A tryptophan on a beta strand is the landmark of this site on a CARDB domain-containing protein from Candidatus Micrarchaeota. Around it lie a phenylalanine, an isoleucine, several polar side chains and a loop carrying a lysine and an aspartate. The binder is a 116-residue nanobody, numbered sequentially along its chain rather than by an antibody scheme.

The target sequence: MTTFHISTKFYPIRLNAFMRNEVELTIEIENTGKEPLWTQCEVAVPAAVSLAADKEVERGRINVGIVNPNEIMTKKCKIYGSAKSYPDVYSIKLTVYGFGKDAAIVAREDKTVELRCERIR

The starting nanobody: QVQLQESGGGLVQAGGSLRLSCAASGNINDDYIFGWYRQAPGKEREFVAGILGDAPRYADSVKGRFTISRDNAKNTVYLQMNSLKPEDTAVYYCAATDLLSGRRYWGQGTQVTVSS

Predicted starting complex, target first:
């Protein structure tokens, strides 16, 4: 059973290796269930990149708010490269949690998206 | 470790108002849902209201009459209870639920009595 549909995109579509730069990850979260849910999205990235510009942050949470049935909520975060960001295809893990009125987790959806990191020619 | 202390309960006539406070100490952040629950004699504890960040939710029986709010500077959660009814008589408990672990912390409760 799937309560959330998750869609993503990056802008720009790739990270440049071995330098400070960033991409913006746009996350669209749709509640396909029948109940409003408090919704939170966790983002996890490999150690070669960061969720913060000036420090190493591999995990973060985004409060999405209450997502009603058939509602789509859009959130954005940035993924930062640095001198240690080698060329690779990085797995970015998203976990969307839905919470009922009693604060119990009643829905969870995972998605892995790929971020290309390439050298500038 | 989270500790919670309720205050603001008391005796009030039907139609009146009370404001409950829940002071939180310990490691409190945006990863907690704060809630109010109540238990009347002979009944099970029931959800009244909850808040995650600035997103409140309410039980149907109190919607429109009760308002939950949060003051992050004071680490305090409030329940404004208006248009009180005798059916609202209960011990009211504050709770904080850790979103990561699901662990819930409870206060000791504050009595609200609504006379007809």
């Amino acid at each position: 059973m799937t309560t959330f549909h998750i869609s993503t995109k990056f802008y720009p579509i790739r990270l440049n290796a071995f330098m400070r730069n960033e991409v913006e990850l746009t996350i669209e979260i749709e509640n396909t269930g029948k109940e409003p849910l408090w919704t939170q999205c966790e983002v996890a990235v490999p150690a070669a990149v960061s969720l913060a510009a000036d420090k190493e942050v591999e995990r973060g949470r985004i409060n999405v708010g209450i997502v009603n049935p058939n509602e789509i909520m859009t959130k954005k975060c940035k993924i930062y490269g640095s001198a240690k960001s080698y060329p690779d295809v990085y797995s970015i893990k998203l976990t969307v949690y839905g919470f009922g009125k009693d604060a119990a987790i009643v829905a969870r959806e995972d998605k892995t998206v790929e971020l290309r990191c390439e050298r500038i020619r | 470790q989270v500790q919670l202390q309720e205050s603001g309960g008391g005796l009030v006539q039907a139609g009146g108002s009370l404001r409950l406070s829940c002071a939180a100490s310990g490691n409190i952040n945006d990863d907690y849902i704060f809630g109010w629950y109540r238990q009347a004699p002979g009944k099970e504890r029931e959800f009244v209201a909850g808040i995650l960040g600035d997103a409140p939710r309410y039980a149907d029986s109190v919607k429109g009459r009760f308002t939950i709010s949060r003051d992050n500077a004071k680490n305090t959660v409030y329940l404004q209870m208006n248009s009180l009814k005798p059916e609202d008589t209960a011990v009211y408990y504050c709770a904080a639920t850790d979103l990561l672990s699901g662990r819930r912390y409870w206060g000791q409760g504050t009595q609200v009595t609504v006379s007809s």

Every structure and outcome here is computed, with predictions standing in for laboratory measurements. Each round makes one or more substitutions in the reference, the best design so far, and is compared with it.

Round 1 makes A55G in the binder's CDR2. Ala55 rests against the target's Ile66, and its backbone hydrogen-bonds to the target's Trp38. Predicted binding is reduced, and the starting design remains the reference. The variant has no reliable modelled pose, so its contacts are unknown. Glycine can still make a backbone hydrogen bond, which suggests that the cost lies in the missing methyl group or a looser loop.

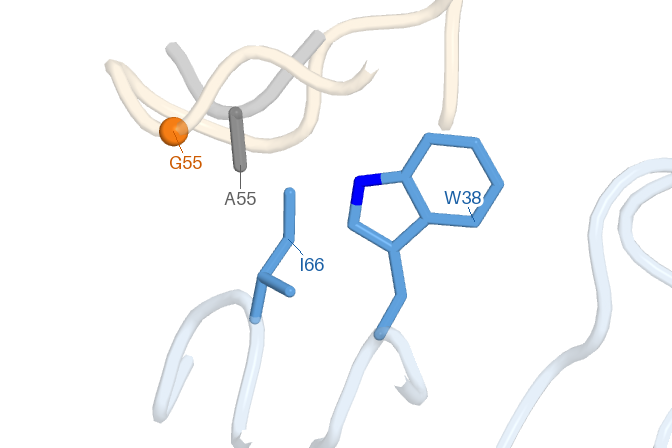
A55G beside the target's Trp38 and Ile66, with the old side chain in gray, the new one in orange and target residues in blue. Throughout, dashed lines are the polar contacts of just the one model drawn; the text counts only contacts that most of the models share.

Round 2 tries R57K. The binder's Arg57, also in CDR2, hydrogen-bonds to the target backbone at Pro36 and Phe99 and lies against Trp38, Ile66 and Lys101. With R57K, the binder likely ranks far below the reference, and it cannot be placed with confidence. Lysine keeps a positive charge near the target's Lys101 while giving up arginine's flat, hydrogen-bonding guanidinium group, plausibly a poor trade.

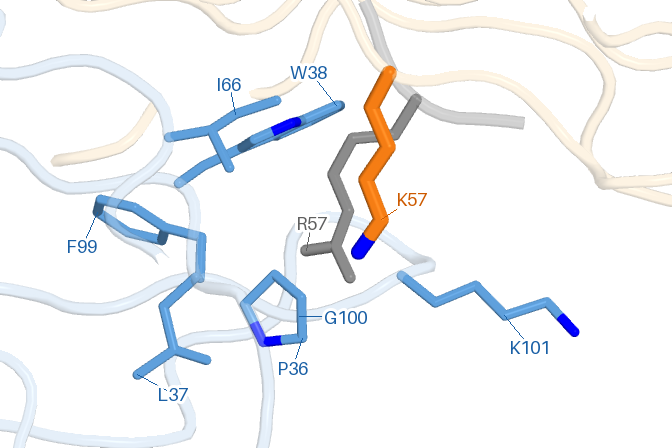
R57K among target residues including Pro36, Trp38, Ile66, Phe99 and Lys101.

Round 3 moves to CDR3 with R104N, replacing an arginine that hydrogen-bonds to the backbone of the target's Asp102. The variant shows a large loss in predicted affinity and is dropped. No dependable pose emerges, but asparagine may be too short to reach that backbone, and it brings no positive charge to complement the aspartate.

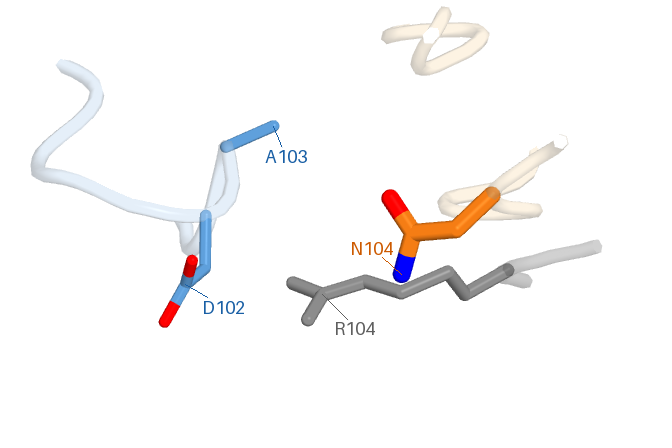
R104N next to the target's Asp102 and Ala103.

Round 4 combines I33V/P56A. The binder's Ile33, in CDR1, nestles against the target's Trp38, Phe99 and Ala103, while Pro56 in CDR2 only grazes Trp38 and Ile66. This binder is predicted to bind much more weakly than the reference, and its placement is uncertain. Valine could leave a gap in a hydrophobic cluster, and losing proline could relax CDR2, but the two effects cannot be separated.

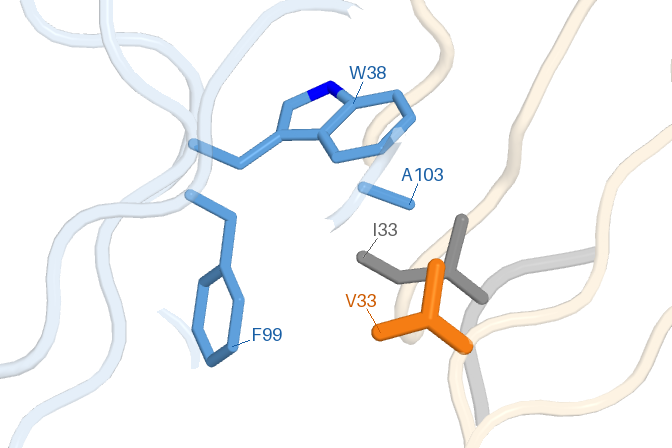
I33V with the target's Trp38, Phe99 and Ala103.

Round 5 tests L52I, at a CDR2 leucine that leans on the target's Trp38. The model suggests that this leaves affinity far lower than before, and it offers no trustworthy pose. The two side chains are isomers, so shape is the likely issue: isoleucine branches closer to the backbone and may not meet the indole ring as leucine does.

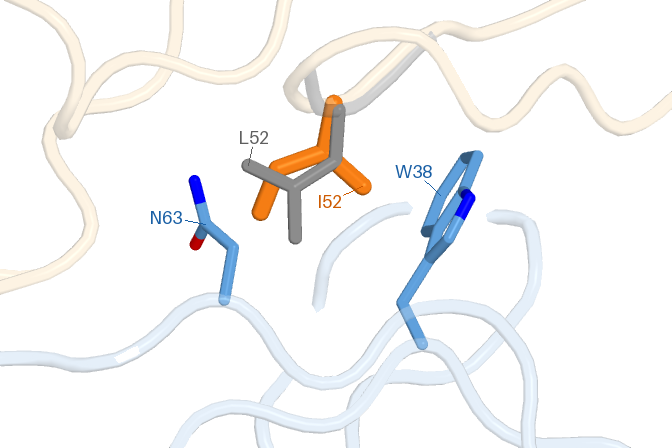
L52I, laid onto the earlier design's pose, near the target's Trp38 and Asn63.

Round 6 introduces G50N, where the binder's glycine makes only glancing contact with the target's Trp38. The substitution is expected to weaken the complex greatly, so the reference stands. The variant's contacts cannot be read reliably. Perhaps the glycine leaves room for the tryptophan, and a polar amide crowds that space.

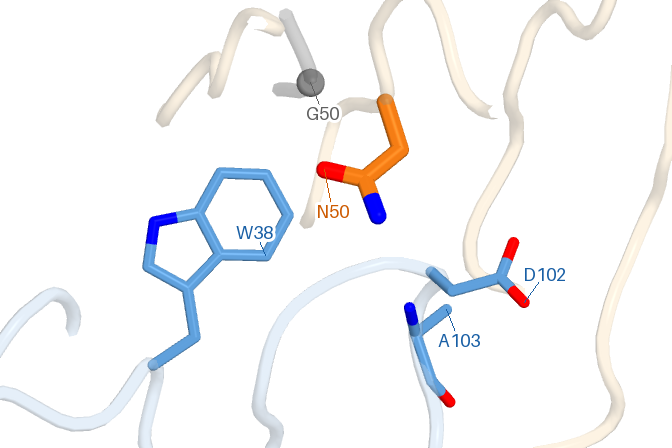
G50N with the target's Trp38, Asp102 and Ala103.

Round 7 returns to the binder's Arg104, and its hydrogen bond to the backbone of the target's Asp102, with R104K. Predicted binding improves, and this variant becomes the reference. Lys104 makes the same hydrogen bond. Set beside the asparagine result, this suggests that the position needs a long, positively charged donor, though the contacts do not explain why lysine outdoes arginine.

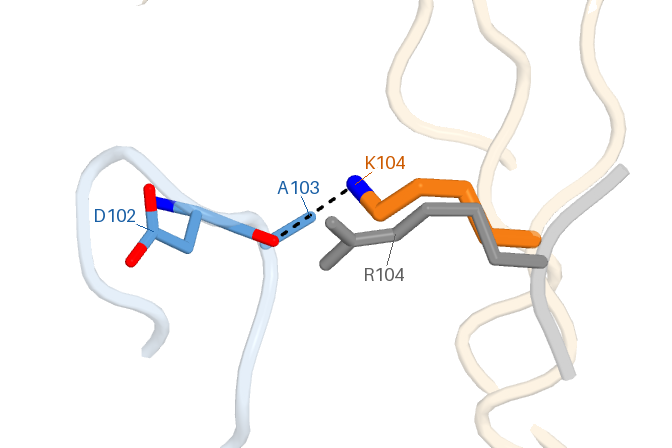
R104K beside the target's Asp102 and Ala103.

Round 8 makes D30E in CDR1. In the current reference, the backbone of the binder's Asp30 hydrogen-bonds to the target's Asn63. With D30E, the binder likely ranks alongside the reference, and the substitution is not kept. Glu30 only brushes the target's Gln40 and Asn63. The hydrogen bond disappears without an evident penalty, so it probably contributes little.

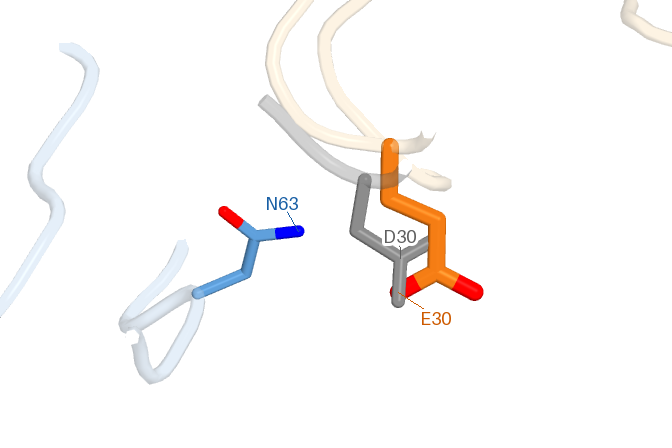
D30E near the target's Asn63.

Round 9 pairs I33W/A55E. The binder's Ile33 sits against the target's Trp38, Phe99 and Ala103, while Ala55 touches Gly65 and Ile66 and makes its backbone hydrogen bond to Trp38. The result is a steep drop in predicted affinity, with no well-defined pose. Tryptophan may overfill the space that isoleucine occupies, and glutamate would put a charge against a nonpolar patch. Either or both could be responsible.

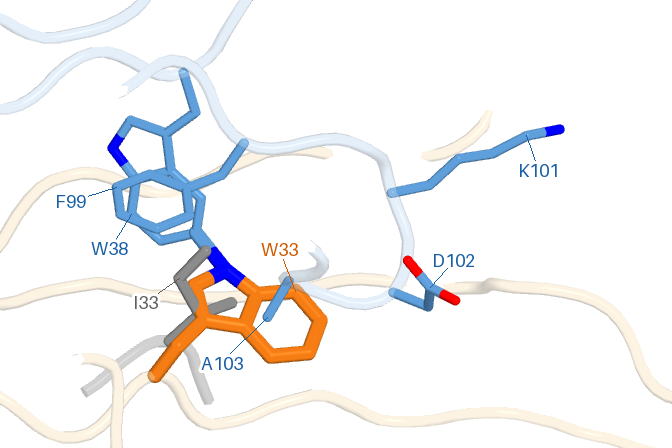
I33W among the target's Trp38, Phe99, Lys101, Asp102 and Ala103.

Round 10 makes G53N/R57M, both in CDR2. The binder's Gly53 has no consistent contact with the target. Arg57, as modelled in the current reference, lies along the target's Trp38, Ile66 and Lys101, its positive charge close to the lysine's. This binder is predicted to bind more strongly than the reference, and both substitutions are carried forward.

Met57 keeps those nonpolar contacts and adds the target's Pro36 and Leu37, while Asn53 just reaches Asn63. The binder's framework residue Tyr37 also gains a hydrogen bond to the backbone of the target's Lys101. A long, neutral side chain at 57 plausibly fills the patch without the repulsion that arginine or lysine would bring. Neither substitution is tested alone, however, so the credit belongs to the pair.

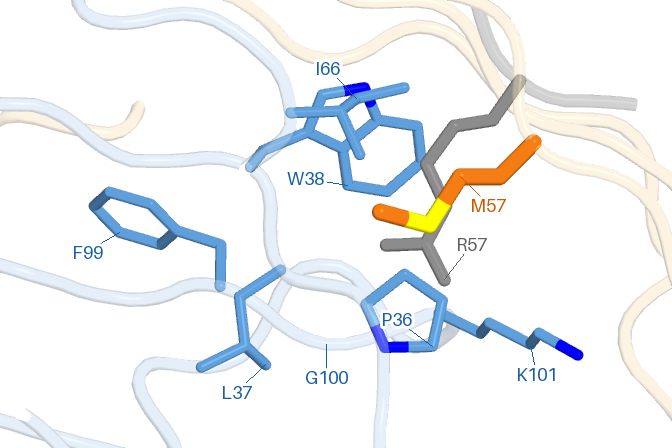
R57M among target residues including Pro36, Leu37, Trp38, Ile66 and Lys101.

Round 11 tries G50M/L52M. Both binder positions face the target's Trp38, Gly50 lightly and Leu52 more fully. The model suggests that affinity ends up much lower than before, and the pair is discarded. With no convincing pose to inspect, crowding at 50 and a poorer fit at 52 are both possible, in keeping with the earlier single substitutions there.

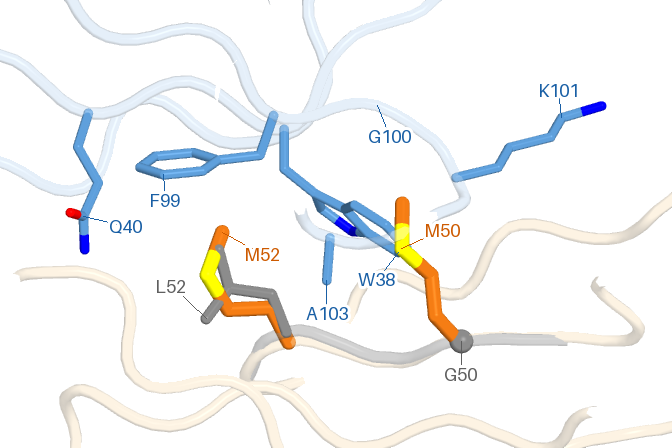
G50M/L52M, laid onto the earlier design's pose, with target residues including Trp38, Gln40, Phe99 and Lys101.

Round 12 repeats D30E in the updated reference, where the binder's Asp30 no longer has a lasting contact with the target. The substitution is expected to leave the complex about as strong as before, and Asp30 stays. Glu30 finds no regular partner either, so the extra methylene probably has little to act on.

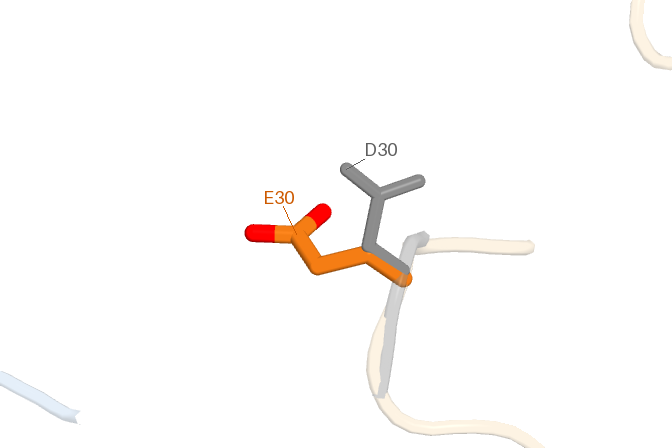
D30E, with no target residue close enough to be drawn.

Round 13 makes G50V, again at the binder glycine that skims the target's Trp38. Predicted binding is sharply reduced, and the variant is set aside without a credible pose. Since nonpolar valine fares badly just as polar asparagine does, lack of room is a likelier explanation than polarity, although the backbone may also need glycine's flexibility.

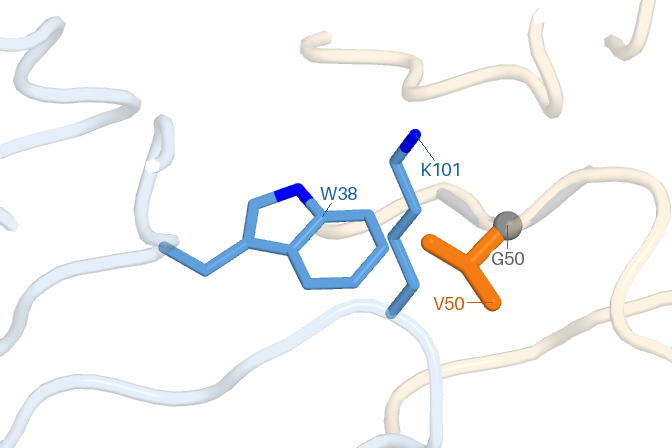
G50V, laid onto the earlier design's pose, beside the target's Trp38 and Lys101.

Round 14 tests D31N in CDR1, where the binder's Asp31 makes only slight contact with the target's Gln40. With D31N, the binder likely ranks above the reference and takes its place. Asn31 forms a hydrogen bond to Gln40. Asparagine is nearly the same size as aspartate but is neutral and can donate as well as accept hydrogen bonds, which probably makes it a better partner for glutamine.

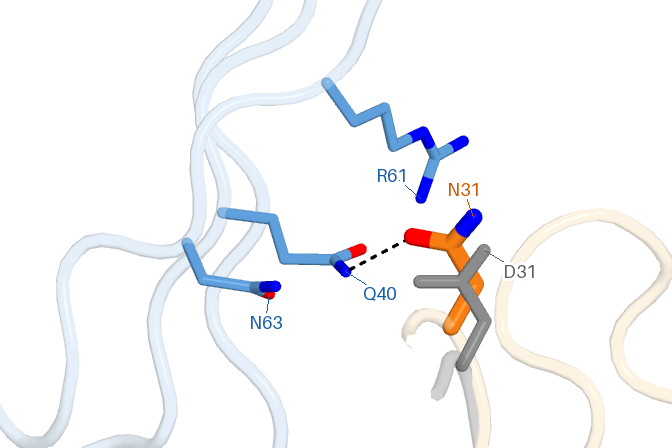
D31N with the target's Gln40, Arg61 and Asn63.

Round 15 combines N31S/I33M. The binder's Asn31 holds that hydrogen bond to the target's Gln40, and Ile33 contacts Trp38, Phe99 and Ala103. The variant shows a large predicted loss of affinity and is not adopted. Ser31 is left with a faint contact to Gln40, and Met33 keeps Trp38 and Ala103 but loses Phe99. Serine seems too short and methionine the wrong shape, though their shares of the loss are unknown.

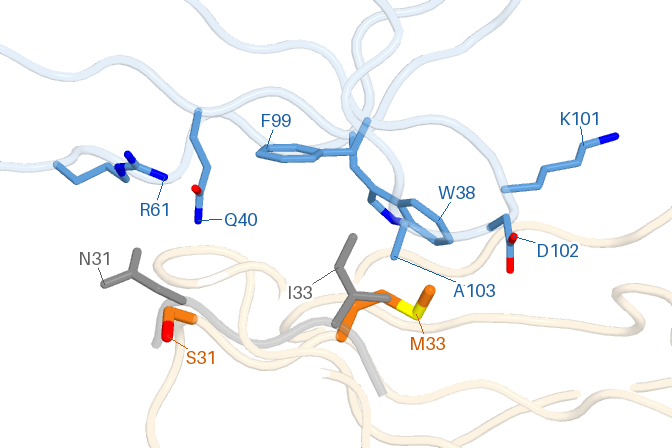
N31S/I33M among target residues including Trp38, Gln40, Phe99 and Ala103.

Round 16 makes N31T alone, replacing the binder's hydrogen-bonding partner for the target's Gln40. This binder is predicted to bind far more weakly than the reference, which is retained. Thr31 makes no persistent contact with the target. Its hydroxyl, like serine's, sits close to the backbone, suggesting that the position needs the reach and geometry of asparagine's amide.

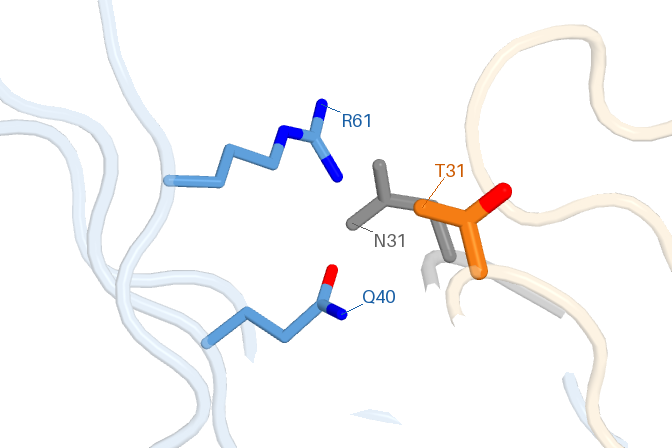
N31T near the target's Gln40 and Arg61.

The best design overall is the one from round 14, carrying D31N/G53N/R57M/R104K. It is predicted to bind far better than the starting nanobody, though its modelled interface is only moderately confident.

Its sequence: QVQLQESGGGLVQAGGSLRLSCAASGNINDNYIFGWYRQAPGKEREFVAGILNDAPMYADSVKGRFTISRDNAKNTVYLQMNSLKPEDTAVYYCAATDLLSGRKYWGQGTQVTVSS

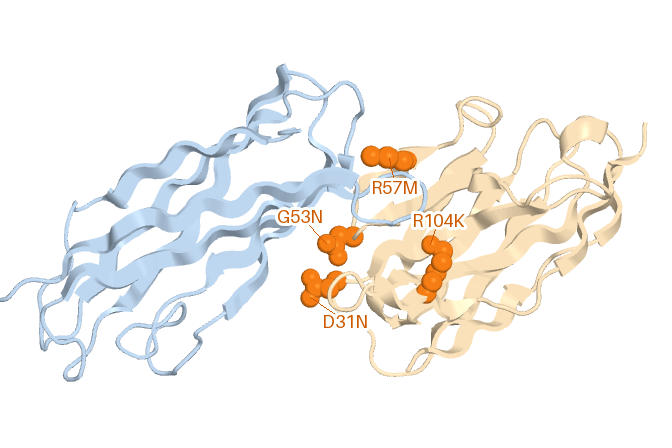
The whole final complex, with the target in pale blue, the binder in pale orange and the side chains that differ from the start as orange spheres.

The predictions favor a closely fitted, nonpolar surround for the target's Trp38. The binder supplies it with Ile33, Phe47, Leu52, Ala55 and Met57, while Gly50 appears to leave necessary room. Ile33 also reaches the target's Phe99 and Ala103, and Ala55 adds a backbone hydrogen bond to Trp38. At 57, the favored side chain is long and neutral, covering the target's Pro36, Leu37 and Ile66, with the caveat that methionine is only seen together with Asn53.

Around that core, the predictions favor an asparagine amide at binder position 31 for the target's Gln40, and a long, positive donor at 104, preferably lysine, for the backbone of Asp102. The binder's Tyr37 bonds to the backbone of the target's Lys101, and its Thr97, Leu99 and Leu100 rest on the target's Ala103, Phe99 and Arg61 respectively, although none of these binder positions is varied. Position 30 accepts either acidic residue.

The changes to avoid, by these predictions, are added bulk at binder position 50, isoleucine at 52, glycine at 55, lysine at 57, asparagine at 104 and a short hydroxyl side chain at 31. Replacing Ile33 also looks risky, though that evidence comes only from paired substitutions. Near this tryptophan, even a chemically conservative swap can carry a large predicted cost.